Side-chain replacements in a minibinder against a DUF3368 domain

The surface that the binder covers is a mostly helical patch on a DUF3368 domain-containing protein from Bacteroidota, where leucines and a tyrosine lie among polar and acidic residues. All structures and binding effects described here are predicted by computation; none was measured in a laboratory.

The target sequence is: MLVVSDTSPITNLLQIGQLALLRQVFGQVVMPQTVYDELSELPYQQLLIDSEPWLVVEVPNQLDLVAKLAAELDPGEAEAIALAVELRADYLIIDELKGRHEAELLGLRIVGLLGVLIQAKQAGYIVAVEPLLMDLRAKAGFRIHPTLYKCVLQLAGESA

The starting binder, 63 residues in four helices, is: MSLFEELKKLFKKHGFDVEEIKNLKEIAQFIVKNGQKYFERFKKMVSEMTPQQLSIMRKLLKQ

Computed backbone of the complex, before any changes:
């Protein structure tokens, strides 16, 4: 399975101590150089990412596509989408709505961070999704609309 | 004072049990095993590393 990730899924999982979920669900995850550089601005993130051999860094070669996407998206998102297209990735991990839309127009299959948590539970790597949602809000500043929060719990089989 | 001993002292200062660690490579292995598990402590400890200490740890971890 070939999976490409944007910056924020990695940062958010690091902040709640759950980066290993990406390895468990996907095996190997590829990030573009720009995403690695963004993560490396914080030395403790750099050390933790460098300690994970299943996180692979690659440079997108389709610079025209990168430039086109970068007109509308952050540089990390633009490179992640372009790299996913170039590599014919099975999934792109991305949460930002405009980036998700652009990726879908290019034929990419996408998954968000909350979708990764649901898959992790379904595969038996975590017992419940709700504690991790609470950690994301409390520790990572991840904003989850109340309707989406309930929807995620329902999909995970954790609704009251 | 060696770089190893400086790092070992820094880890101990932040409450990590590193008494059995004998060299820089074993410090790197300790980070692999424990860094995320004790994320807030690790984050604080890394903020006190010198550029030279960071450079060595980064080099060891990428191998």
């Amino acid at each position: 399975m070939l999976v490409v990730s944007d910056t924020s899924p990695i940062t958010n999982l690091l902040q709640i101590g759950q980066l290993a979920l990406l390895r468990q669900v996907f095996g190997q995850v590829v990030m573009p150089q720009t995403v690695y550089d963004e993560l490396s601005e914080l030395p403790y993130q750099q050390l933790l990412i460098d300690s994970e051999p299943w996180l692979v860094v690659e440079v997108p070669n389709q610079l025209d596509l990168v430039a086109k996407l970068a007109a509308e998206l952050d540089p990390g998102e633009a490179e992640a989408i372009a790299l996913a297209v170039e590599l014919r990735a099975d999934y792109l991990i991305i949460d930002e709505l405009k980036g998700r839309h652009e990726a879908e127009l290019l034929g990419l299959r996408i998954v968000g961070l909350l979708g990764v948590l649901i898959q992790a539970k379904q595969a038996g790597y975590i017992v419940a999704v709700e504690p991790l949602l609470m950690d994301l809000r409390a520790k990572a500043g991840f904003r989850i609309h109340p309707t989406l929060y309930k929807c995620v719990l329902q999909l995970a089989g954790e609704s009251a | 004072m060696s770089l190893f001993e400086e790092l070992k002292k820094l880890f101990k200062k932040h409450g990590f049990d590193v008494e059995e660690i004998k060299n820089l490579k074993e410090i790197a292995q300790f980070i692999v095993k424990n860094g995320q598990k004790y994320f807030e402590r690790f984050k604080k400890m890394v903020s006190e590393m010198t550029p030279q200490q960071l450079s060595i740890m980064r080099k060891l971890l990428k191998q």

Initially the binder's second and third helices meet the target around Leu14, Tyr44 and Leu48, while its fourth lies along the target's Pro43, Leu47 and Asp50. Each mutant is made from the best design so far and compared with it. Replacements always refer to the binder.

The first mutant carries p.Phe39Tyr, at a third-helix position that rests against the target's Leu14, Gln15, Tyr44 and Leu48. The predicted effect is positive, and the replacement is carried forward. Tyrosine keeps all four neighbours, so the contacts do not explain the gain, although a hydroxyl plausibly suits a partly polar site.

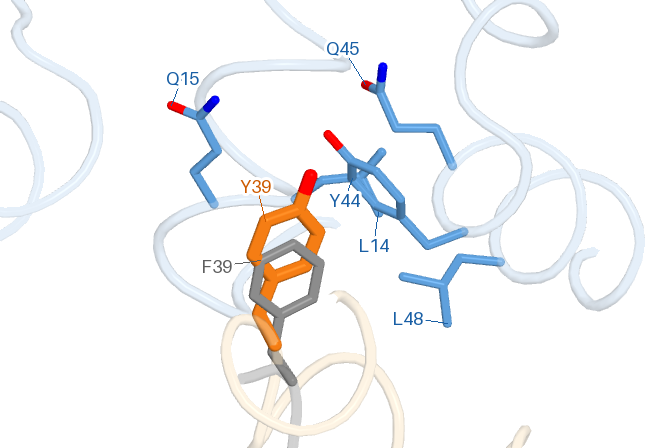
The p.Phe39Tyr site among the target's Leu14, Gln15, Tyr44 and Leu48, with the old side chain gray, the new one orange and target residues blue. The close-ups each come from a single predicted structure, whose polar contacts are dashed; only those that persist from model to model count as bonds in the text.

Next door, p.Glu40Phe replaces a glutamate that has no lasting contact with the target. Here the predicted effect is strongly negative. The new ring reaches the target's Lys139, but may be a poor substitute for an acid near a positive charge.

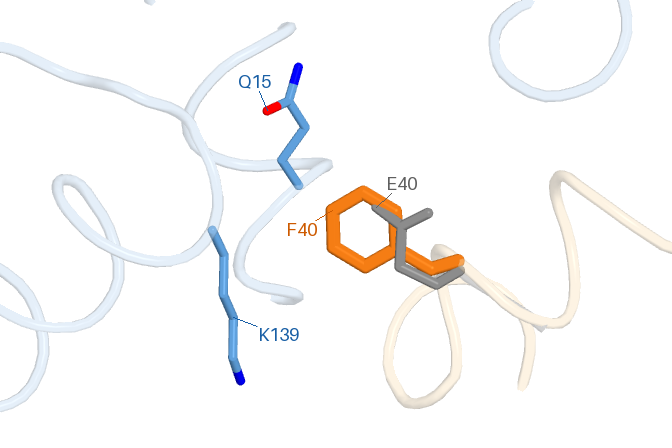
Close-up of p.Glu40Phe with the target's Gln15 and Lys139.

The following mutant combines p.Gln36His, p.Leu61Ala and p.Lys62Leu. The binder's Gln36 touches the target's Leu14, Gly17 and Leu48 and hydrogen-bonds to Glu52 and the Leu19 backbone. In the fourth helix, Leu61 lies on the target's Leu47, Asp50 and Ser51, and Lys62 on its Asp50. The predicted effect is strongly negative, and the binder can no longer be placed reliably. Removing both bulk and positive charge beside the target's Asp50 may contribute, but the three replacements cannot be separated.

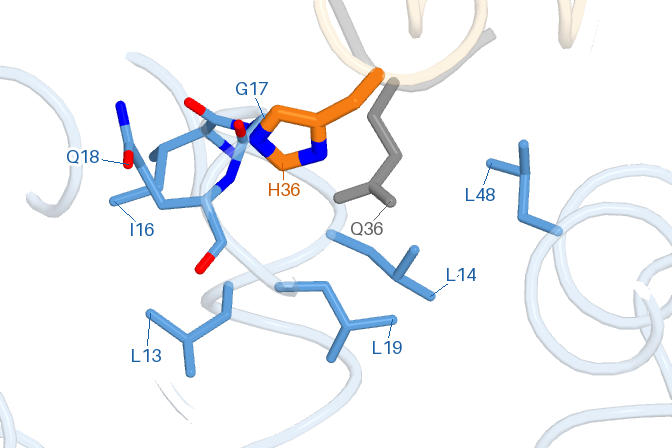
The p.Gln36His replacement laid onto the earlier pose, near the target's Leu14, Gly17, Leu19 and Leu48.

Another mutant pairs the reversion p.Tyr39Phe with p.Phe42Tyr, p.Leu61Arg and p.Lys62Ser. Of these binder positions, only Phe42 is newly varied; it sits against the target's Tyr44, Leu47 and Leu48. Together they have a negative predicted effect. Phe39 keeps the same neighbours, and Tyr42 hydrogen-bonds to the backbone of the target's Tyr44 but leaves Leu47. Arg61 forms a hydrogen bond to the target's Tyr36 and a salt bridge to its Asp50, while the binder's Arg58 loses its own bridge and Ser62 makes no stable contact. The new arginine seems to take over an existing interaction instead of adding one.

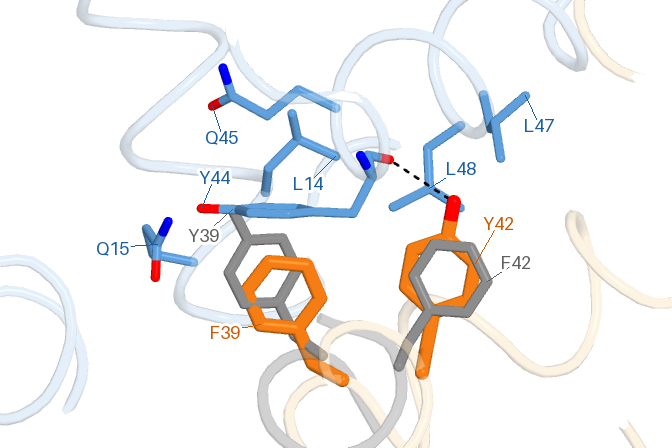
Close-up of p.Tyr39Phe and p.Phe42Tyr with the target's Leu14, Tyr44, Leu47 and Leu48.

The replacements p.Gln36Asp, p.Tyr39Pro and p.Phe42Ile alter three binder residues that all touch the target's Leu48. Their predicted effect is strongly negative, with no dependable bound arrangement. Two aromatic rings disappear, an acid arrives near the target's Glu52, and proline may disturb the third helix; any of these could be responsible.

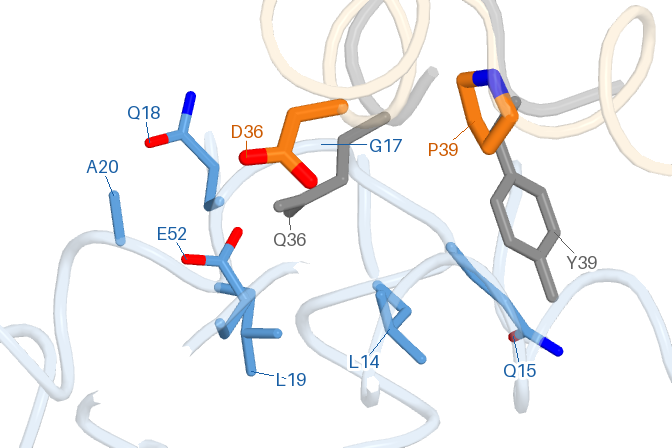
The p.Gln36Asp and p.Tyr39Pro replacements on the earlier pose, with the target's Leu14, Gln15, Leu19 and Glu52.

In the next mutant, p.Tyr39Phe accompanies p.Gly35Asn and p.Leu54Glu. The binder's Gly35 only grazes the target's Leu48, and Leu54 rests on the target's Pro43. A large negative effect is predicted, and the binder's position becomes uncertain. Phe39 supported a complex in the starting design, so suspicion falls on the other two, especially a charge placed against a nonpolar proline ring.

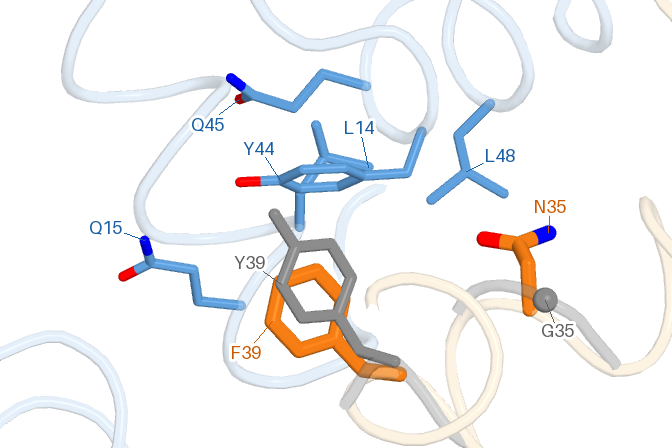
The p.Tyr39Phe and p.Gly35Asn replacements on the earlier pose, with the target's Leu14, Tyr44 and Leu48.

A further mutant joins p.Tyr39Pro to p.Val46Ile and p.Arg58Lys. The binder's Val46 contacts the target's Pro43, Tyr44 and Leu47, while Arg58 hydrogen-bonds to the target's Gln46, touches Leu47 and pairs with Asp50. The predicted effect is strongly negative, and no reliable complex emerges. Proline, which removes the aromatic ring and a backbone hydrogen-bond donor, is the most drastic change, though the two conservative ones may also matter.

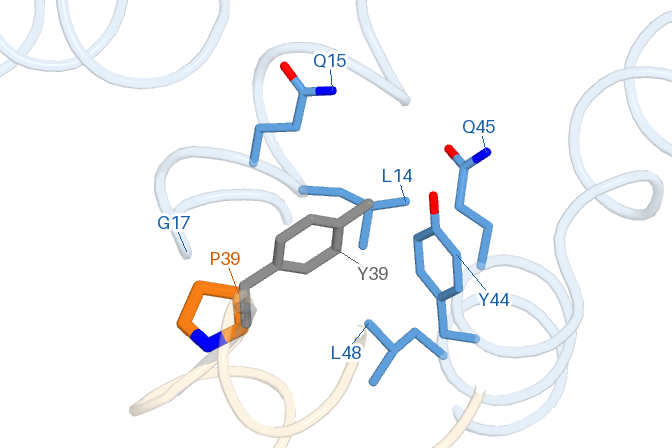
The p.Tyr39Pro replacement on the earlier pose, beside the target's Leu14, Gln15, Tyr44 and Leu48.

The set p.Tyr39Glu, p.Phe42Trp, p.Met57Trp and p.Leu61Phe changes Tyr39 together with three binder residues bordering the target's Leu47, which Met57 merely brushes. For this mutant the predicted effect is strongly negative, and the binding mode is unresolved. A charge among leucines and three enlarged side chains around one target residue are both plausible causes.

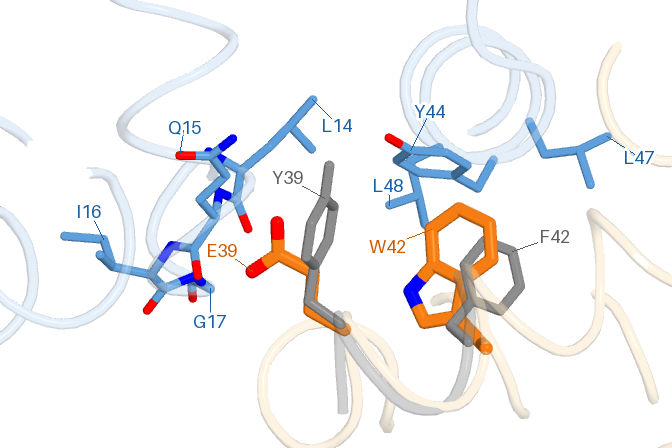
The p.Tyr39Glu and p.Phe42Trp replacements on the earlier pose, with the target's Leu14, Tyr44, Leu47 and Leu48.

With p.Gln36Tyr, p.Tyr39Ile and p.Phe42Tyr, the three binder residues gathered around the target's Leu48 change again. The predicted effect is negative. The binder's Tyr36 keeps the hydrogen bond to the target's Glu52 but not that to the Leu19 backbone. Ile39 reaches only the target's Tyr44, and Tyr42 again leaves Leu47. A shorter, branched side chain at 39 apparently cannot span the site as a ring does, which may account for part of the loss.

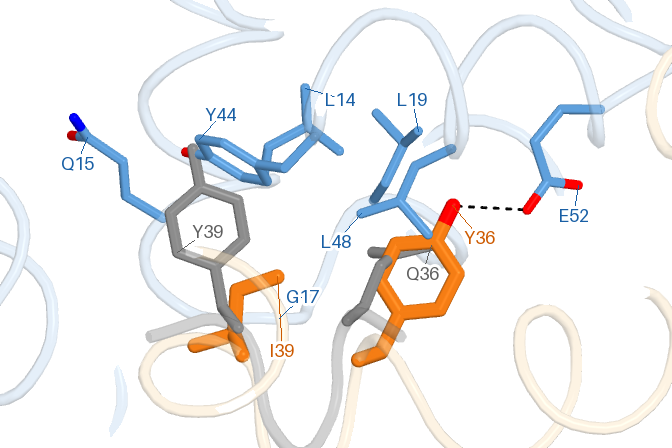
Close-up of p.Gln36Tyr and p.Tyr39Ile with the target's Leu14, Leu19, Tyr44, Leu48 and Glu52.

The single replacement p.Lys43Gln affects a third-helix residue that lies against the target's Tyr44. Its predicted effect is negative. Glutamine keeps that contact, but the binder's Gln36 slips off the target's Leu14 and Leu48, and Phe42 off Leu47. In this setting the change seems to loosen neighbouring packing.

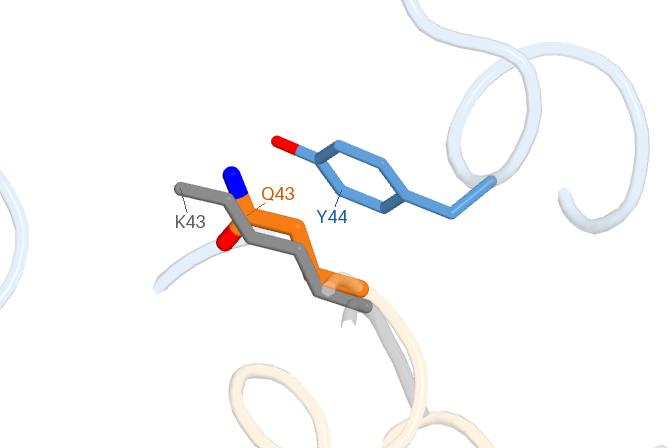
Close-up of p.Lys43Gln with the target's Tyr44.

The next mutant carries p.Gln36Pro, p.Phe42Gly and p.Leu61Val. These replace the glutamine bonded to the target's Leu19 and Glu52, the ring on its Tyr44, Leu47 and Leu48, and the leucine on its Leu47, Asp50 and Ser51. The predicted effect is positive, and this becomes the best design so far. Pro36 touches only the target's Leu48, Gly42 scarcely reaches Tyr44, and Val61 retains Asp50 and Ser51. Meanwhile the binder's second helix engages: Ile31 meets the target's Tyr44, Val32 meets Ser51, and the Gly35 backbone hydrogen-bonds to Tyr44. Smaller side chains may let this helix settle closer, although no single replacement can be credited.

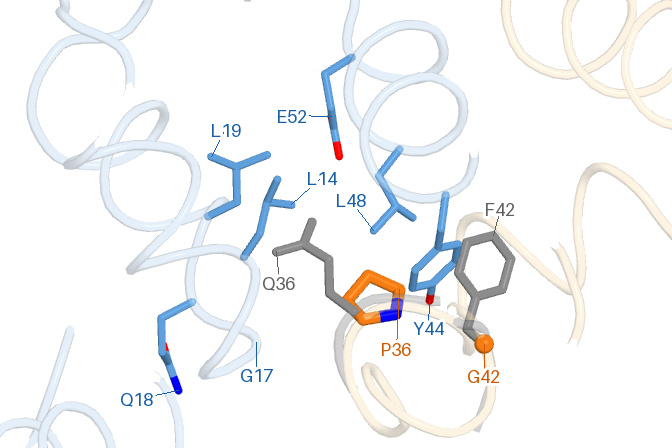
Close-up of p.Gln36Pro and p.Phe42Gly with the target's Leu19, Tyr44, Leu48 and Glu52.

On this background come p.Tyr39Leu, p.Lys43Met, p.Met57Val and p.Arg58Tyr. Tyr39 has its usual four neighbours, Lys43 touches the target's Leu42 and Tyr44, and Met57 its Leu47. Arg58 bonds to the target's Tyr36 and Asp50 and lies along Gln46 and Leu47. The predicted effect is strongly negative, leaving no trustworthy placement. Giving up both the ring at 39 and the salt bridge would probably weaken two separate parts of the interface.

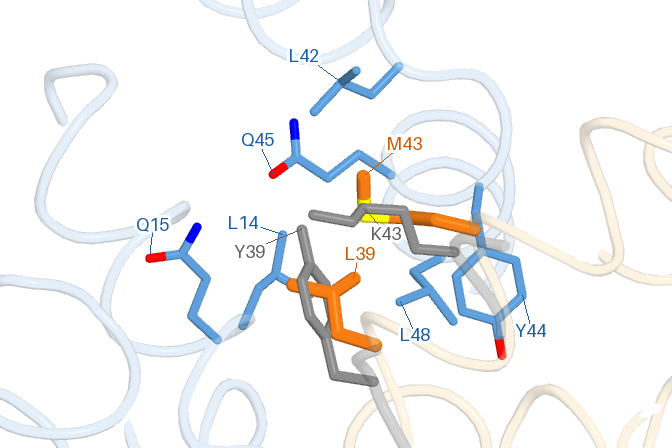
The p.Tyr39Leu and p.Lys43Met replacements on the earlier pose, with the target's Leu14, Leu42, Tyr44 and Leu48.

In p.Ile31Tyr, p.Tyr39Trp and p.Met57Leu, two binder residues touching the target's Tyr44 are enlarged and one touching its Leu47 becomes branched. A strongly negative effect is predicted, and the binder finds no well-defined position. Two bigger rings may overcrowd the target's tyrosine, though neither is tested alone.

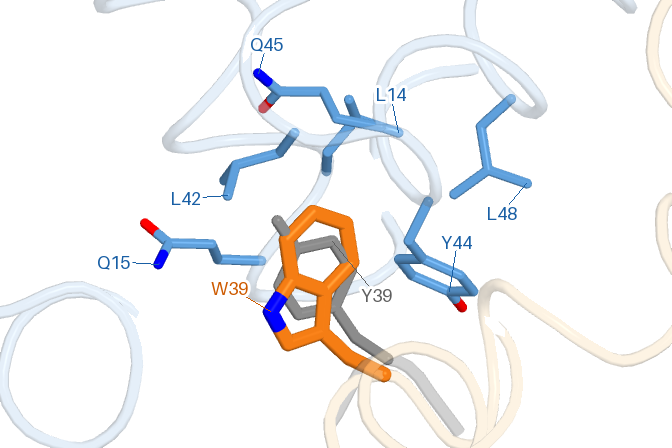
The p.Tyr39Trp replacement on the earlier pose, among the target's Leu14, Gln15, Tyr44 and Leu48.

Three second-helix replacements, p.Ile27Leu, p.Gln29Lys and p.Ile31Leu, are then combined with p.Lys43Gln. The binder's Ile27 and Gln29 make no persistent target contact, whereas Ile31 and Lys43 both touch the target's Tyr44. The predicted effect is positive, and all four are carried forward. Leu27 and Lys29 stay clear of the target, Leu31 and Gln43 remain on its Tyr44, and the binder's Val32 gains the target's Leu48. The second helix may be better seated. Since Gln43 alone was unfavorable earlier, either its effect depends on context or its companions outweigh it.

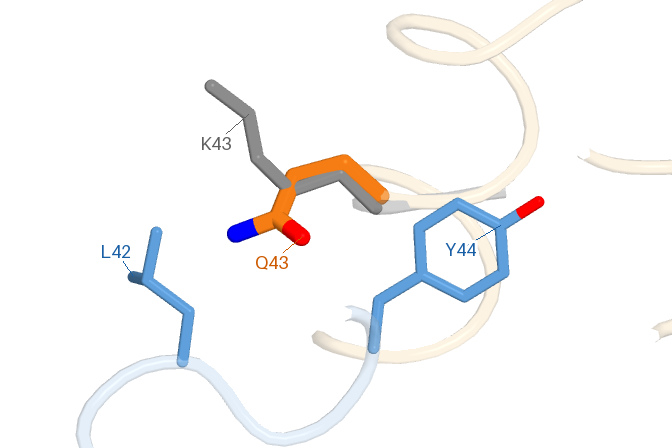
Close-up of p.Lys43Gln with the target's Leu42 and Tyr44.

Another mutant has p.Val32Thr, p.Gly35Val and p.Lys62Tyr. The binder's Val32 lies on the target's Leu48 and Ser51, Gly35 bonds through its backbone to Tyr44, and Lys62 touches Asp50. The predicted effect is essentially neutral, so the best design so far stands. Thr32 and Tyr62 keep their predecessors' partners. Val35 rests on the target's Tyr44, whose hydrogen bond passes to the binder's Leu31 backbone, and Pro36 loses the target's Leu48. These exchanges appear to balance.

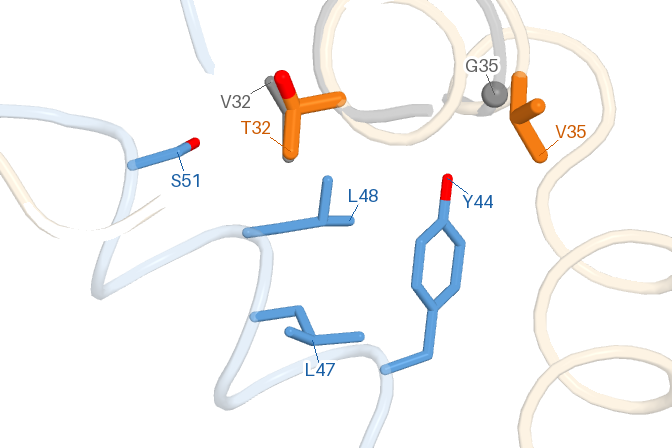
Close-up of p.Val32Thr and p.Gly35Val with the target's Tyr44, Leu48 and Ser51.

The replacements p.Lys12Glu, p.Glu40Phe and p.Gln53Met fall in the first, third and fourth helices, at residues without regular target contact. Their predicted effect is strongly negative. Glu12 and Met53 remain uninvolved, while Phe40 touches the target's Gln15 and Lys139, and Pro36 gains its Gly17. The added contacts do not explain the decline, but it agrees with the earlier result for Phe40.

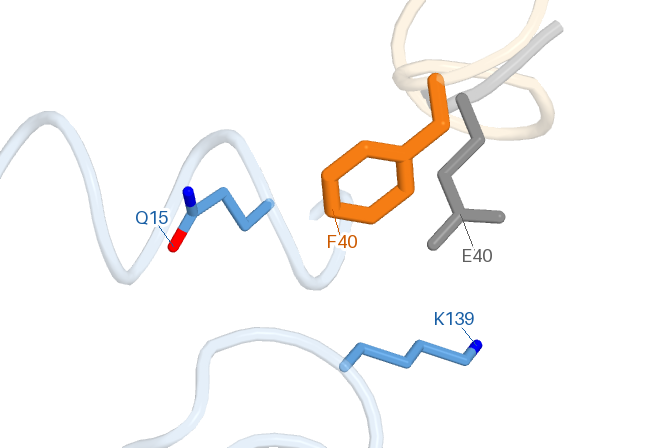
The p.Glu40Phe site beside the target's Gln15 and Lys139.

The next mutant combines p.Pro36Leu, p.Val46His, p.Arg58Lys and p.Lys62Gln. Pro36 touches the target's Leu48, Val46 its Pro43, Tyr44 and Leu47, Arg58 its Gln46, Leu47 and Asp50, and Lys62 its Asp50. The predicted effect is negative and large. Leu36 keeps its partner, but His46 loses the target's Leu47, Lys58 forms no salt bridge, and Gln62 disengages. Although the binder's Leu31 gains the target's Leu47, Leu54 leaves both that residue and Pro43, and the Gly35 hydrogen bond disappears. The fourth helix appears to lose much of its hold.

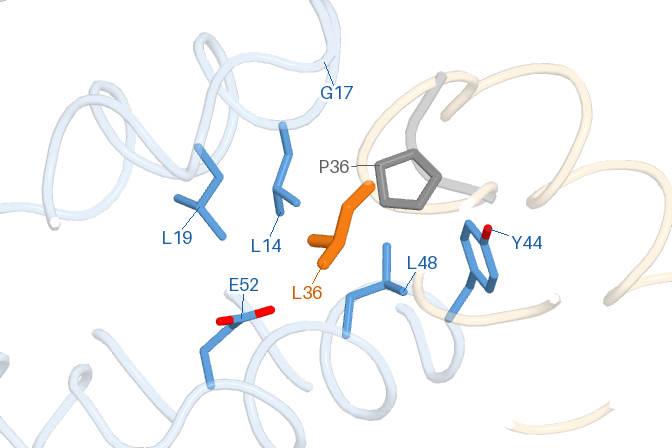
Close-up of p.Pro36Leu with the target's Leu14, Tyr44 and Leu48.

The replacement p.Glu40Phe is also made alone on the best design so far, where the glutamate still has no stable target partner. The predicted effect is negative. Phe40 again meets the target's Gln15 and Lys139, the binder's Tyr39 gains the target's Gln45, and the Leu31 backbone bonds to the target's Tyr44. Extra contacts evidently do not compensate, perhaps because a helpful charge is lost or a nonpolar ring is left in polar surroundings.

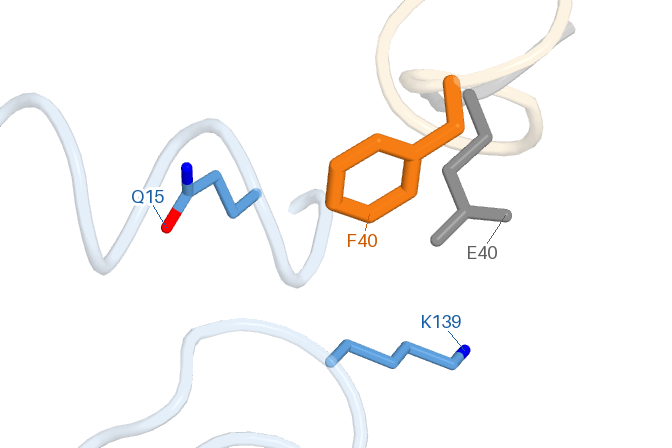
The single replacement p.Glu40Phe with the target's Gln15 and Lys139.

The best design overall therefore carries p.Ile27Leu, p.Gln29Lys, p.Ile31Leu, p.Gln36Pro, p.Phe39Tyr, p.Phe42Gly, p.Lys43Gln and p.Leu61Val. It is predicted to be far better than the start, with a confidently modelled interface.

Its sequence is: MSLFEELKKLFKKHGFDVEEIKNLKELAKFLVKNGPKYYERGQKMVSEMTPQQLSIMRKLVKQ

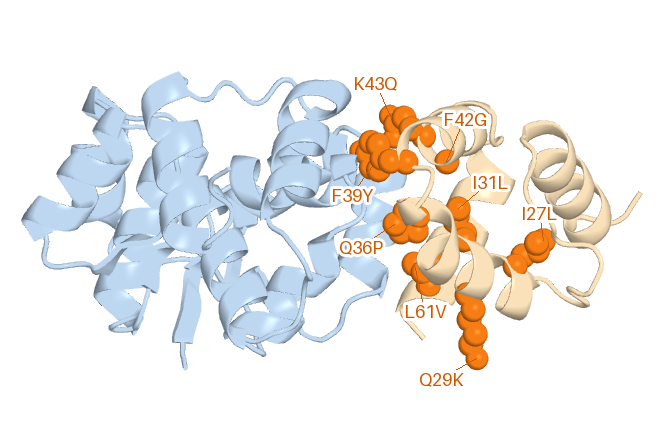
The whole final complex, with the target pale blue, the binder pale orange and side chains that differ from the start as orange spheres.

For this target, the predictions favor a binder that encloses Tyr44, Leu47 and Leu48 without crowding them. Tyrosine is preferred at binder position 39, where it spans the target's Leu14, Gln15, Tyr44 and Leu48 and, in the final model, hydrogen-bonds to Gln45. Modest nonpolar side chains at binder positions 31, 32, 46, 54 and 61 complete the packing, while Gly35 offers its backbone to the target's Tyr44 and Gln43 rests against the same ring. Pro36, Gly42 and Val61 are favored as a group, probably because they leave room for the second helix. At the polar edge, the binder's Arg58 pairs with the target's Asp50; Lys62 lies alongside but seems more replaceable.

The predictions most directly disfavor phenylalanine in place of the binder's Glu40. With less certainty, because the replacements came in groups, they argue against non-aromatic residues or tryptophan at binder position 39, a charge at 54, replacing Arg58, and piling bulky rings around the target's Tyr44 and Leu47.